Engineer: The target is a histidine kinase from Eggerthellaceae, possibly just one domain of it: MTNDQMAYLQRYGIDYAEAMDRFGGNEDLFVRLATKYLNDPHFHALEAAMAEGDAAAGEREAHSLKGVAGNLSFTQLYDLATRITDALRSDDLAGAQALMPELKQSHEAVVEALGGLA

The starting design is a 67-residue minibinder: MTEEEKIKAAKEDLIEMLKFDTDYFLFTIDEIEKTGLLDNEKILKWVTDNFIEEVKDLIEKFKGRIK

Predicted structure:
């Protein structure tokens, strides 16, 4: 992967340098794990839960999304999912809902970036 | 909600979320194995630490719900 591709991923909230440090430089492993995210249901399930005001379902989906994002160094998505999880755990549904536009933007950015790699 | 119902719901939630974290961890281990990197300490430490951190979070949530 080139420096230009790495800068592209970073702008889209993927810390590729961190990912490569943690995956021992194994780009193929990263790509295989990251492309599974393209079919991950948790963002859409979280989006639906927040639209319905279902805080319990939302917390479960945000926790799952946080775990996947953390494993892949999707640092922006990870930060937002963490904040949403914490808000829901603190009974702050409105605060969690307010973060959803940023989470959606981050999710779409990650999906677009990963699609550019394929 | 009764105390018993509260504890039952907390247990069921923990089981569901732990199952996901475990399934994702095992999927990740399978992909590392397919790549021939199962003996790479840095990769295993990273994915293991991430899984452990998620499990700790679930346990703290569970403890908070049954107080």
């Amino acid at each position: 992967m080139t420096n230009d591709q790495m800068a592209y991923l970073q702008r889209y909230g993927i810390d590729y340098a961190e990912a490569m440090d943690r995956f021992g430089g194994n780009e193929d492993l990263f790509v295989r794990l990251a492309t599974k995210y393209l079919n991950d249901p948790h963002f859409h399930a979280l989006e639906a839960a927040m639209a319905e005001g279902d805080a319990a379902a939302g917390e479960r989906e945000a926790h799952s999304l946080k775990g996947v994002a953390g494993n892949l160094s999707f640092t922006q998505l990870y930060d937002l999912a963490t904040r949403i999880t914490d808000a829901l755990r603190s009974d702050d549904l409105a605060g969690a809902q307010a973060l959803m536009p940023e989470l959606k933007q981050s999710h779409e950015a990650v999906v677009e970036a990963l699609g550019g790699l394929a | 909600m009764t105390e018993e119902e509260k504890i039952k719901a907390a247990k069921e939630d923990l089981i569901e979320m732990l199952k996901f974290d475990t399934d994702y961890f095992l999927f990740t281990i399978d992909e590392i194995e397919k790549t021939g990197l199962l003996d790479n300490e840095k990769i295993l430490k990273w994915v293991t630490d991430n899984f452990i951190e998620e499990v700790k979070d679930l346990i703290e949530k569970f403890k908070g719900r049954i107080k």

How does it sit?

Analyst: It lays two helices against a mostly helical surface. On binder helix 1, Asp13 and Glu16 pair with target Arg60, while Phe27, Thr28 and Ile32 cover a patch around target Leu29 and Leu33. Helix 2 runs from target Phe23 past Asn71, Gly67 and His63 to Glu59. These structures are computed, and every effect on binding comes from a calculation on the interface rather than from an experiment.

Engineer: Binder Asp21, on helix 1, hydrogen-bonds to target His63. What does D21T do?

Analyst: It is predicted to diminish binding greatly, so the starting design remains the running best. The mutant cannot be placed reliably on the target. Threonine is uncharged and branches close to the backbone, so it may be unable to reach His63 as aspartate does.

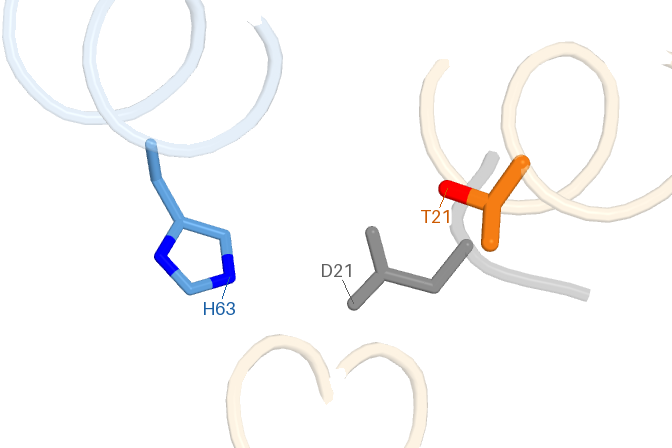
D21T near target His63, with the old side chain in gray, the new one in orange and target residues in blue. These views use one predicted model apiece and draw its polar contacts as dashes; the discussion ignores those that don't recur across predictions.

Engineer: On helix 2, binder Glu54 also hydrogen-bonds to target His63, and lies against it and Gly67. What about E54R?

Analyst: That swap is expected to hurt and is dropped. No dependable pose emerges, but a long, positive arginine may be poorly suited to a spot near target Lys66.

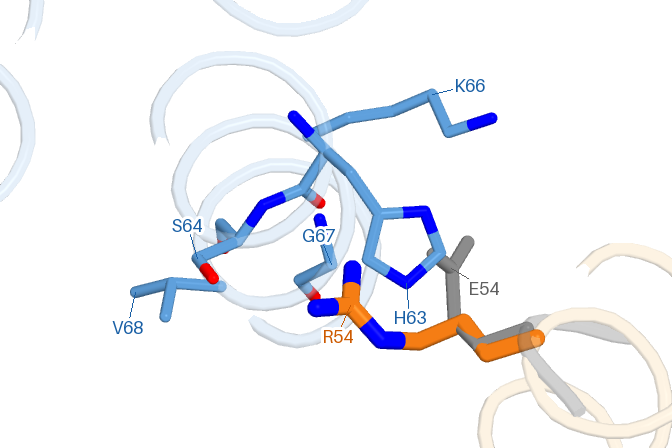
E54R, laid onto the earlier design's pose, with target His63, Lys66 and Gly67.

Engineer: Binder Asn50, a turn away, hydrogen-bonds to the backbone of target Gly67 and rests on Asn71. How does N50E fare?

Analyst: This mutant is less likely to bind, by the model, and the running best stands. Its position on the target is uncertain. Asparagine can donate a hydrogen bond to a backbone carbonyl and charged glutamate cannot, which could account for the loss.

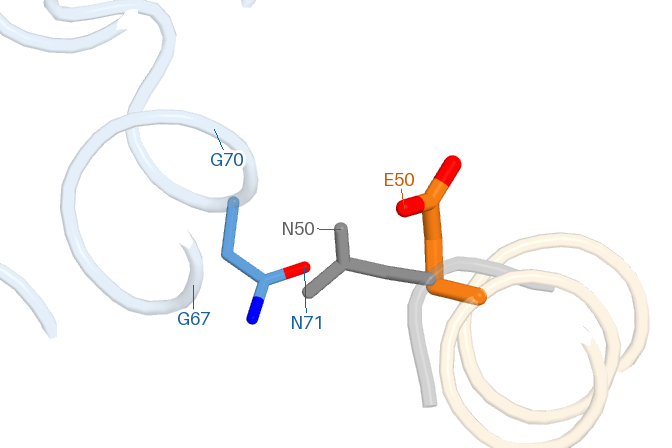
N50E with target Gly67, Gly70 and Asn71.

Engineer: Binder Thr35, at the end of helix 1, only grazes target Asn26, Leu29 and Arg32. What happens with T35L?

Analyst: It is predicted to boost binding and becomes the running best. Leu35 settles against target Asp28, Leu29 and Arg32, while some contacts elsewhere shift. The larger nonpolar side chain probably fills space that threonine left open, extending the cover over Leu29.

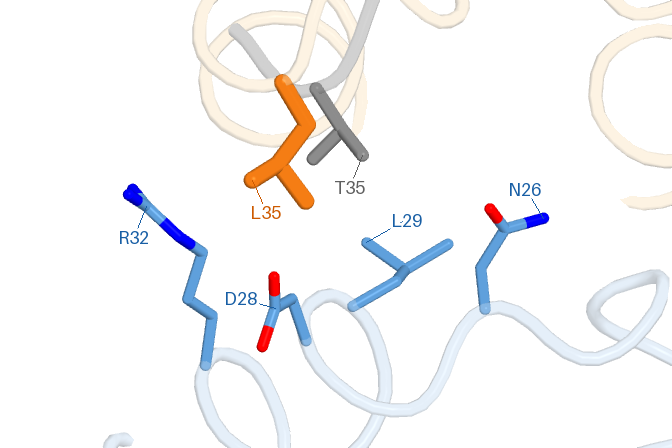
T35L with target Asn26, Asp28, Leu29 and Arg32.

Engineer: With Leu35 in place, suppose binder Glu54, with its hydrogen bond to target His63, becomes histidine: E54H.

Analyst: Predicted binding hardly changes, and the swap is not kept. His54 loses that bond and only brushes target Gly67. This suggests that the bond is dispensable in this design, provided the replacement is modest in size and mostly neutral.

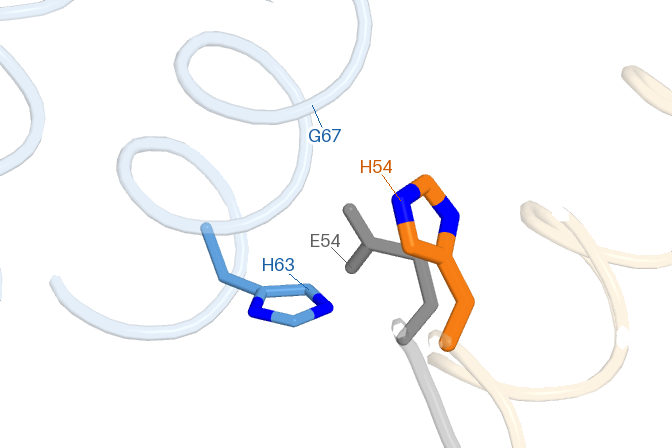
E54H beside target His63 and Gly67.

Engineer: Binder Asn40 sits in the loop between the helices, in faint contact with target Asn26. Does N40E matter?

Analyst: It is expected neither to help nor to hurt, so Asn40 stays. Glu40 finds no lasting partner on the target. The position probably lies too far toward the solvent for the added charge to count.

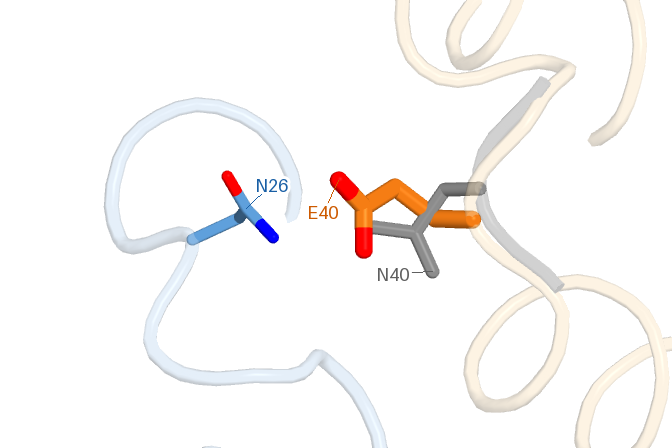
N40E near target Asn26.

Engineer: Binder Lys61, late in helix 2, forms a salt bridge with target Glu59 and lies against it and Arg89. And K61Q?

Analyst: By the model, the mutant is about as likely to bind, and it is set aside. Gln61 hydrogen-bonds to both target residues and still leans on Arg89, while binder Glu54 loses its bond to target His63. One set of polar contacts seems to be traded for another of similar worth.

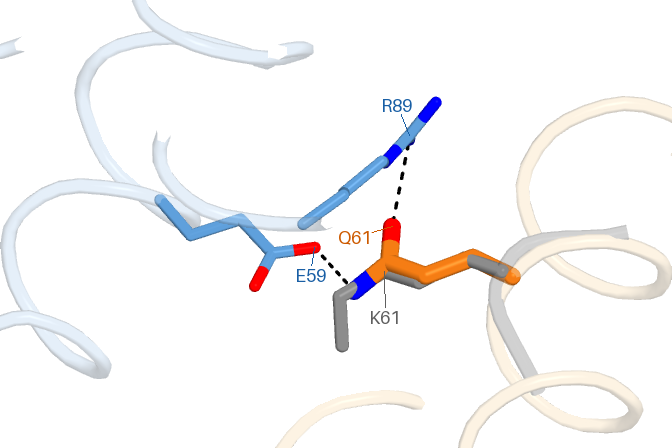
K61Q with target Glu59 and Arg89.

Engineer: Binder Leu35 now rests on target Asp28, Leu29 and Arg32. What comes of L35W?

Analyst: Binding is predicted to hold level, and leucine is retained. Trp35 keeps the contacts with target Asp28 and Leu29 but not Arg32. This edge of the interface appears to have room for a large ring without rewarding the extra bulk.

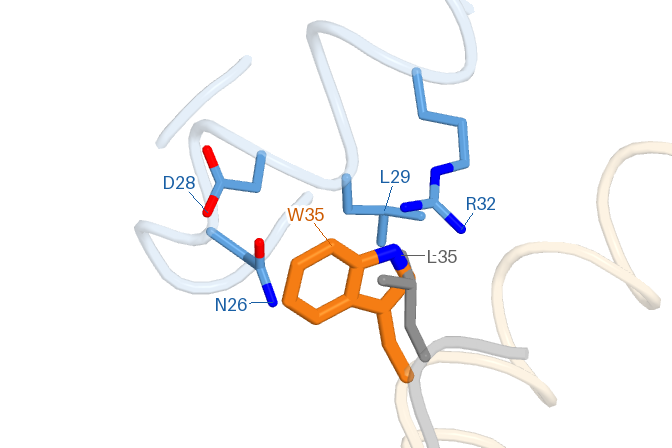
L35W with target Asn26, Asp28, Leu29 and Arg32.

Engineer: Binder Trp46, on helix 2, sits against target Arg22, Phe23 and Asn71, and hydrogen-bonds to Asn71. How about W46H?

Analyst: The swap is expected to help a great deal, making T35L/W46H the running best. His46 touches the same residues and hydrogen-bonds to both the side chain and the backbone of target Asn71. Binder Tyr24 also gains a bond to Asn71, and binder Phe20 and Asp21 close onto target Val68 and His63, respectively. The smaller polar ring may satisfy Asn71 while letting helix 1 seat more snugly.

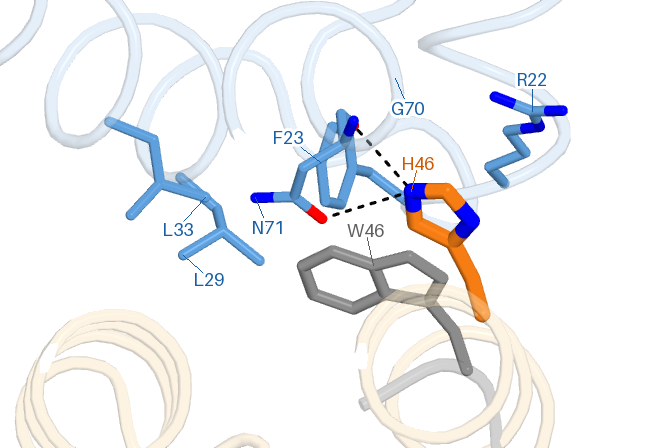
W46H with target Arg22, Phe23, Gly70 and Asn71.

Engineer: Binder Ile32, on helix 1, contacts target Leu29. What does I32F give?

Analyst: It gives a mutant far less likely to bind, by the model, so isoleucine stays. Phe32 still meets Leu29, and binder Asp21 loses its packing against target His63. The contacts alone do not explain so large a drop, though the rigid ring may be too bulky here.

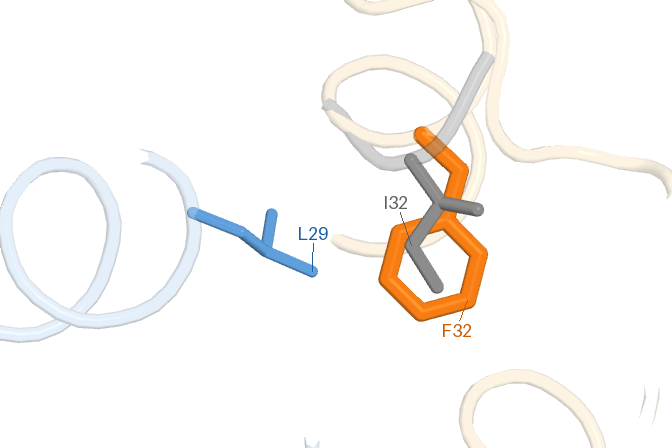
I32F beside target Leu29.

Engineer: Its neighbor, binder Glu31, makes a salt bridge with target Arg32 and touches Leu33. What about E31L?

Analyst: No real change in binding is predicted, and Glu31 remains. Leu31 lies against target Leu29, Arg32 and Leu33, while binder Leu35 loses touch with target Asp28. The added nonpolar contact plausibly makes up for the missing salt bridge.

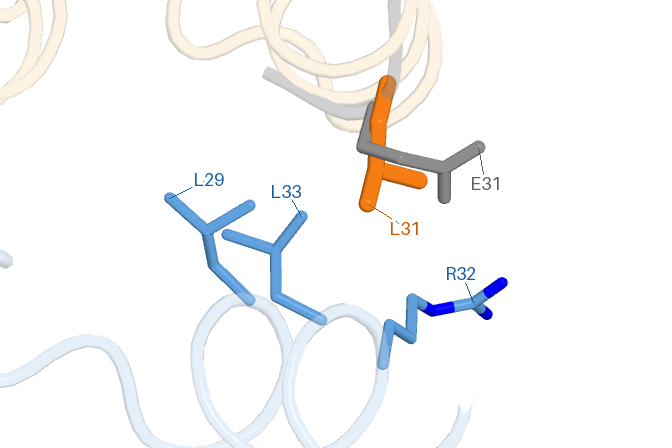
E31L with target Leu29, Arg32 and Leu33.

Engineer: In the running best, binder Glu54 hydrogen-bonds to target His63 and the Gly67 backbone, and pairs with Lys66. How does E54Y do?

Analyst: It is predicted to diminish binding sharply and is discarded. Tyr54 lies across those same residues and bonds to the Lys66 backbone, but glutamate's polar contacts are gone. Binder Asn50 also loses its bonds to the backbone of target Gly67 and Asn71. Since histidine is tolerated at 54, albeit before W46H, the likelier problem is a larger ring disturbing the close approach of the helices, more than loss of charge alone.

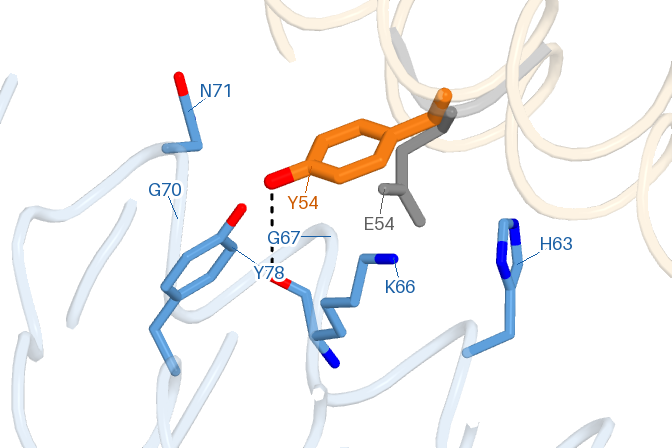
E54Y with target His63, Lys66, Gly67 and Asn71.

Engineer: Binder Met17, on helix 1, lies against target Arg60 and His63. Is M17L any different?

Analyst: Expected binding is much the same, so methionine is kept. Leu17 reaches both residues, although binder Glu16 and Asp21 lose some packing nearby. Either nonpolar side chain seems adequate for this surface.

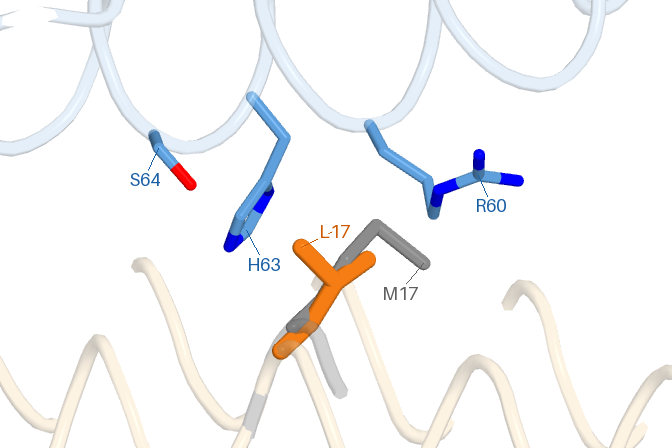
M17L with target Arg60, His63 and Ser64.

Engineer: Further along, binder Phe27 covers target Leu33 and Lys36. What does the hydroxyl added by F27Y do?

Analyst: It leaves predicted binding essentially unchanged, and the running best holds. Tyr27 has the same partners. Presumably the ring does the work, and the hydroxyl neither finds a partner nor gets in the way.

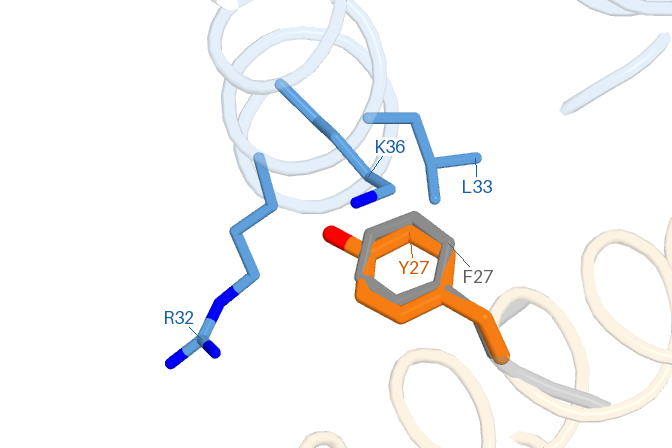
F27Y with target Arg32, Leu33 and Lys36.

Engineer: Binder Thr28 also touches target Leu33. And T28S?

Analyst: The model rates it about equally likely to bind, and it is not carried forward. Lacking threonine's methyl group, Ser28 only skims target Leu33 and Asn71. That small contact apparently contributes little.

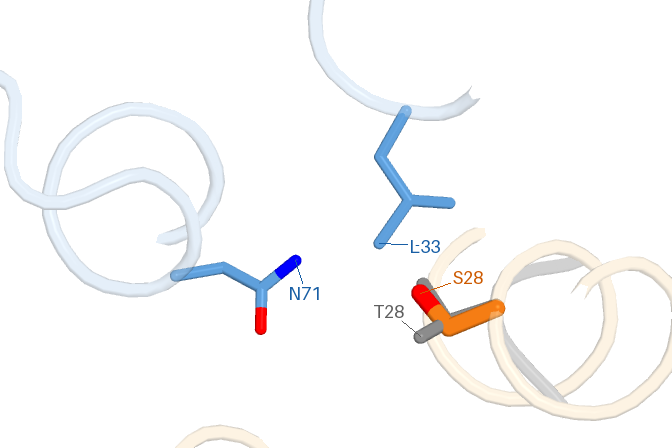
T28S near target Leu33 and Asn71.

Engineer: Binder His46 nestles against target Arg22 and Phe23 while hydrogen-bonding to Asn71. What happens with H46I?

Analyst: This swap is expected to hurt badly, so histidine stays. There is no trustworthy pose to inspect. Histidine and tryptophan both offer a flat ring with a hydrogen-bond donor, and isoleucine offers neither, which probably leaves target Asn71 poorly matched.

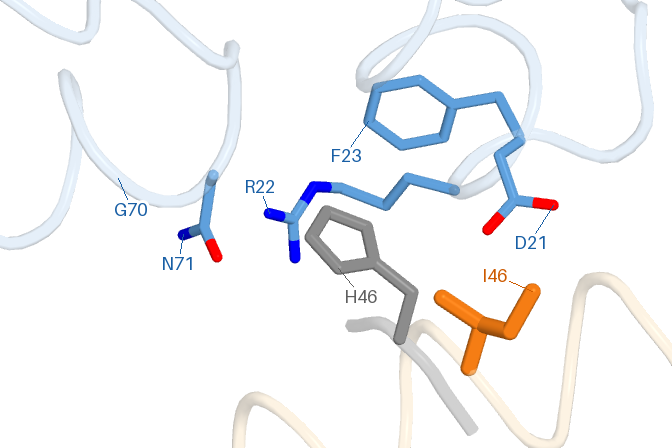
H46I with target Arg22, Phe23, Gly70 and Asn71.

Engineer: Binder Asp57, on helix 2, hydrogen-bonds to target His63 and forms salt bridges with Lys66 and Arg89. How does D57E compare?

Analyst: It is predicted to have little effect on binding, and aspartate is retained. Glu57 preserves those interactions and also presses against Arg89, but comes near the like charge of target Asp86. The extra contact and the repulsion may cancel.

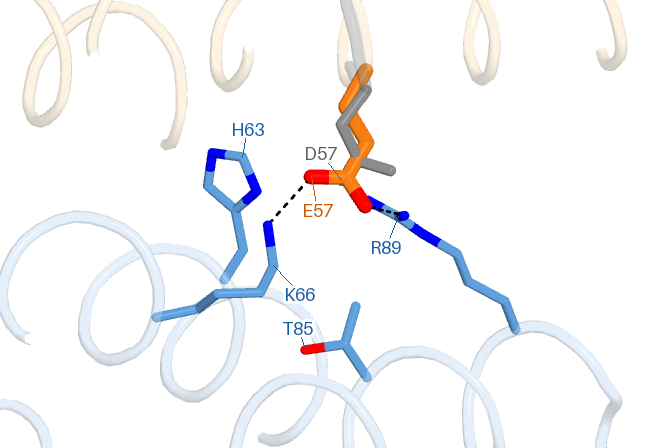
D57E with target His63, Lys66, Thr85 and Arg89.

Engineer: Binder Lys61 still has its salt bridge to target Glu59 and its contact with Arg89. What about K61I?

Analyst: The mutant is more likely to bind, by the model, and takes over as the running best. Ile61 rests on target Glu59 and His63. Binder Arg65 now supplies the salt bridge to Glu59, and also touches target Ala56 and bonds to its backbone. Glutamine brings no gain at 61, so removing the charge is probably not enough. The benefit more likely comes from nonpolar packing by His63 together with the recruitment of Arg65.

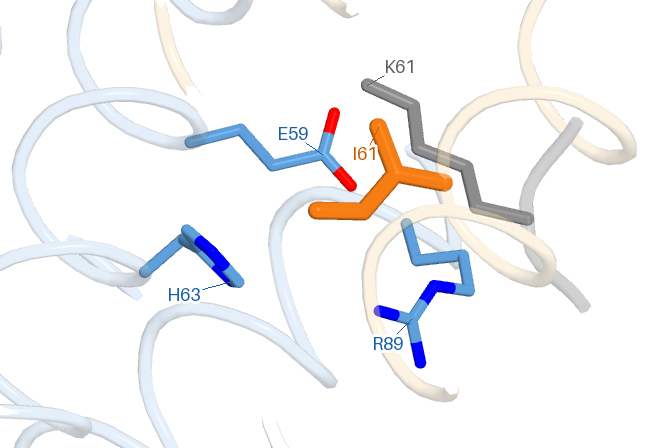
K61I with target Glu59, His63 and Arg89.

Engineer: Which design comes out best overall?

Analyst: T35L/W46H/K61I does. Together these swaps are predicted to boost binding greatly over the start, and the interface is modelled with confidence. Its sequence is: MTEEEKIKAAKEDLIEMLKFDTDYFLFTIDEIEKLGLLDNEKILKHVTDNFIEEVKDLIEIFKGRIK

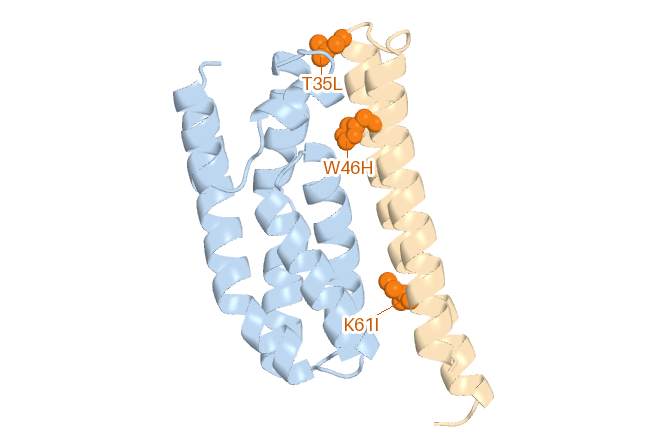
The whole final complex, with the target in pale blue, the binder in pale orange and the side chains changed by T35L/W46H/K61I as orange spheres.

Engineer: So what does this target want from a binder?

Analyst: The predictions favor a closely fitted polar center along target His63, Gly67 and Asn71. On the binder, that means a small hydrogen-bonding ring at 46, asparagine at 50 to reach the target backbone, and aspartate at 21 for His63. Glutamate suits 54, although histidine is tolerated in an earlier design, and either acid at 57 can pair with target Lys66 and Arg89.

Around that center, they favor nonpolar side chains of the proper size: isoleucine at 32 and leucine or tryptophan at 35 over target Leu29, and isoleucine at 61 beside target His63, with binder Arg65 answering the charge of target Glu59. Binder positions 17, 27, 28, 31 and 40 accept the swaps tried with little predicted change. What they disfavor is threonine at 21, phenylalanine at 32, isoleucine at 46, glutamate at 50, and arginine or tyrosine at 54, all swaps that seem to remove a well-placed hydrogen bond or crowd a close fit.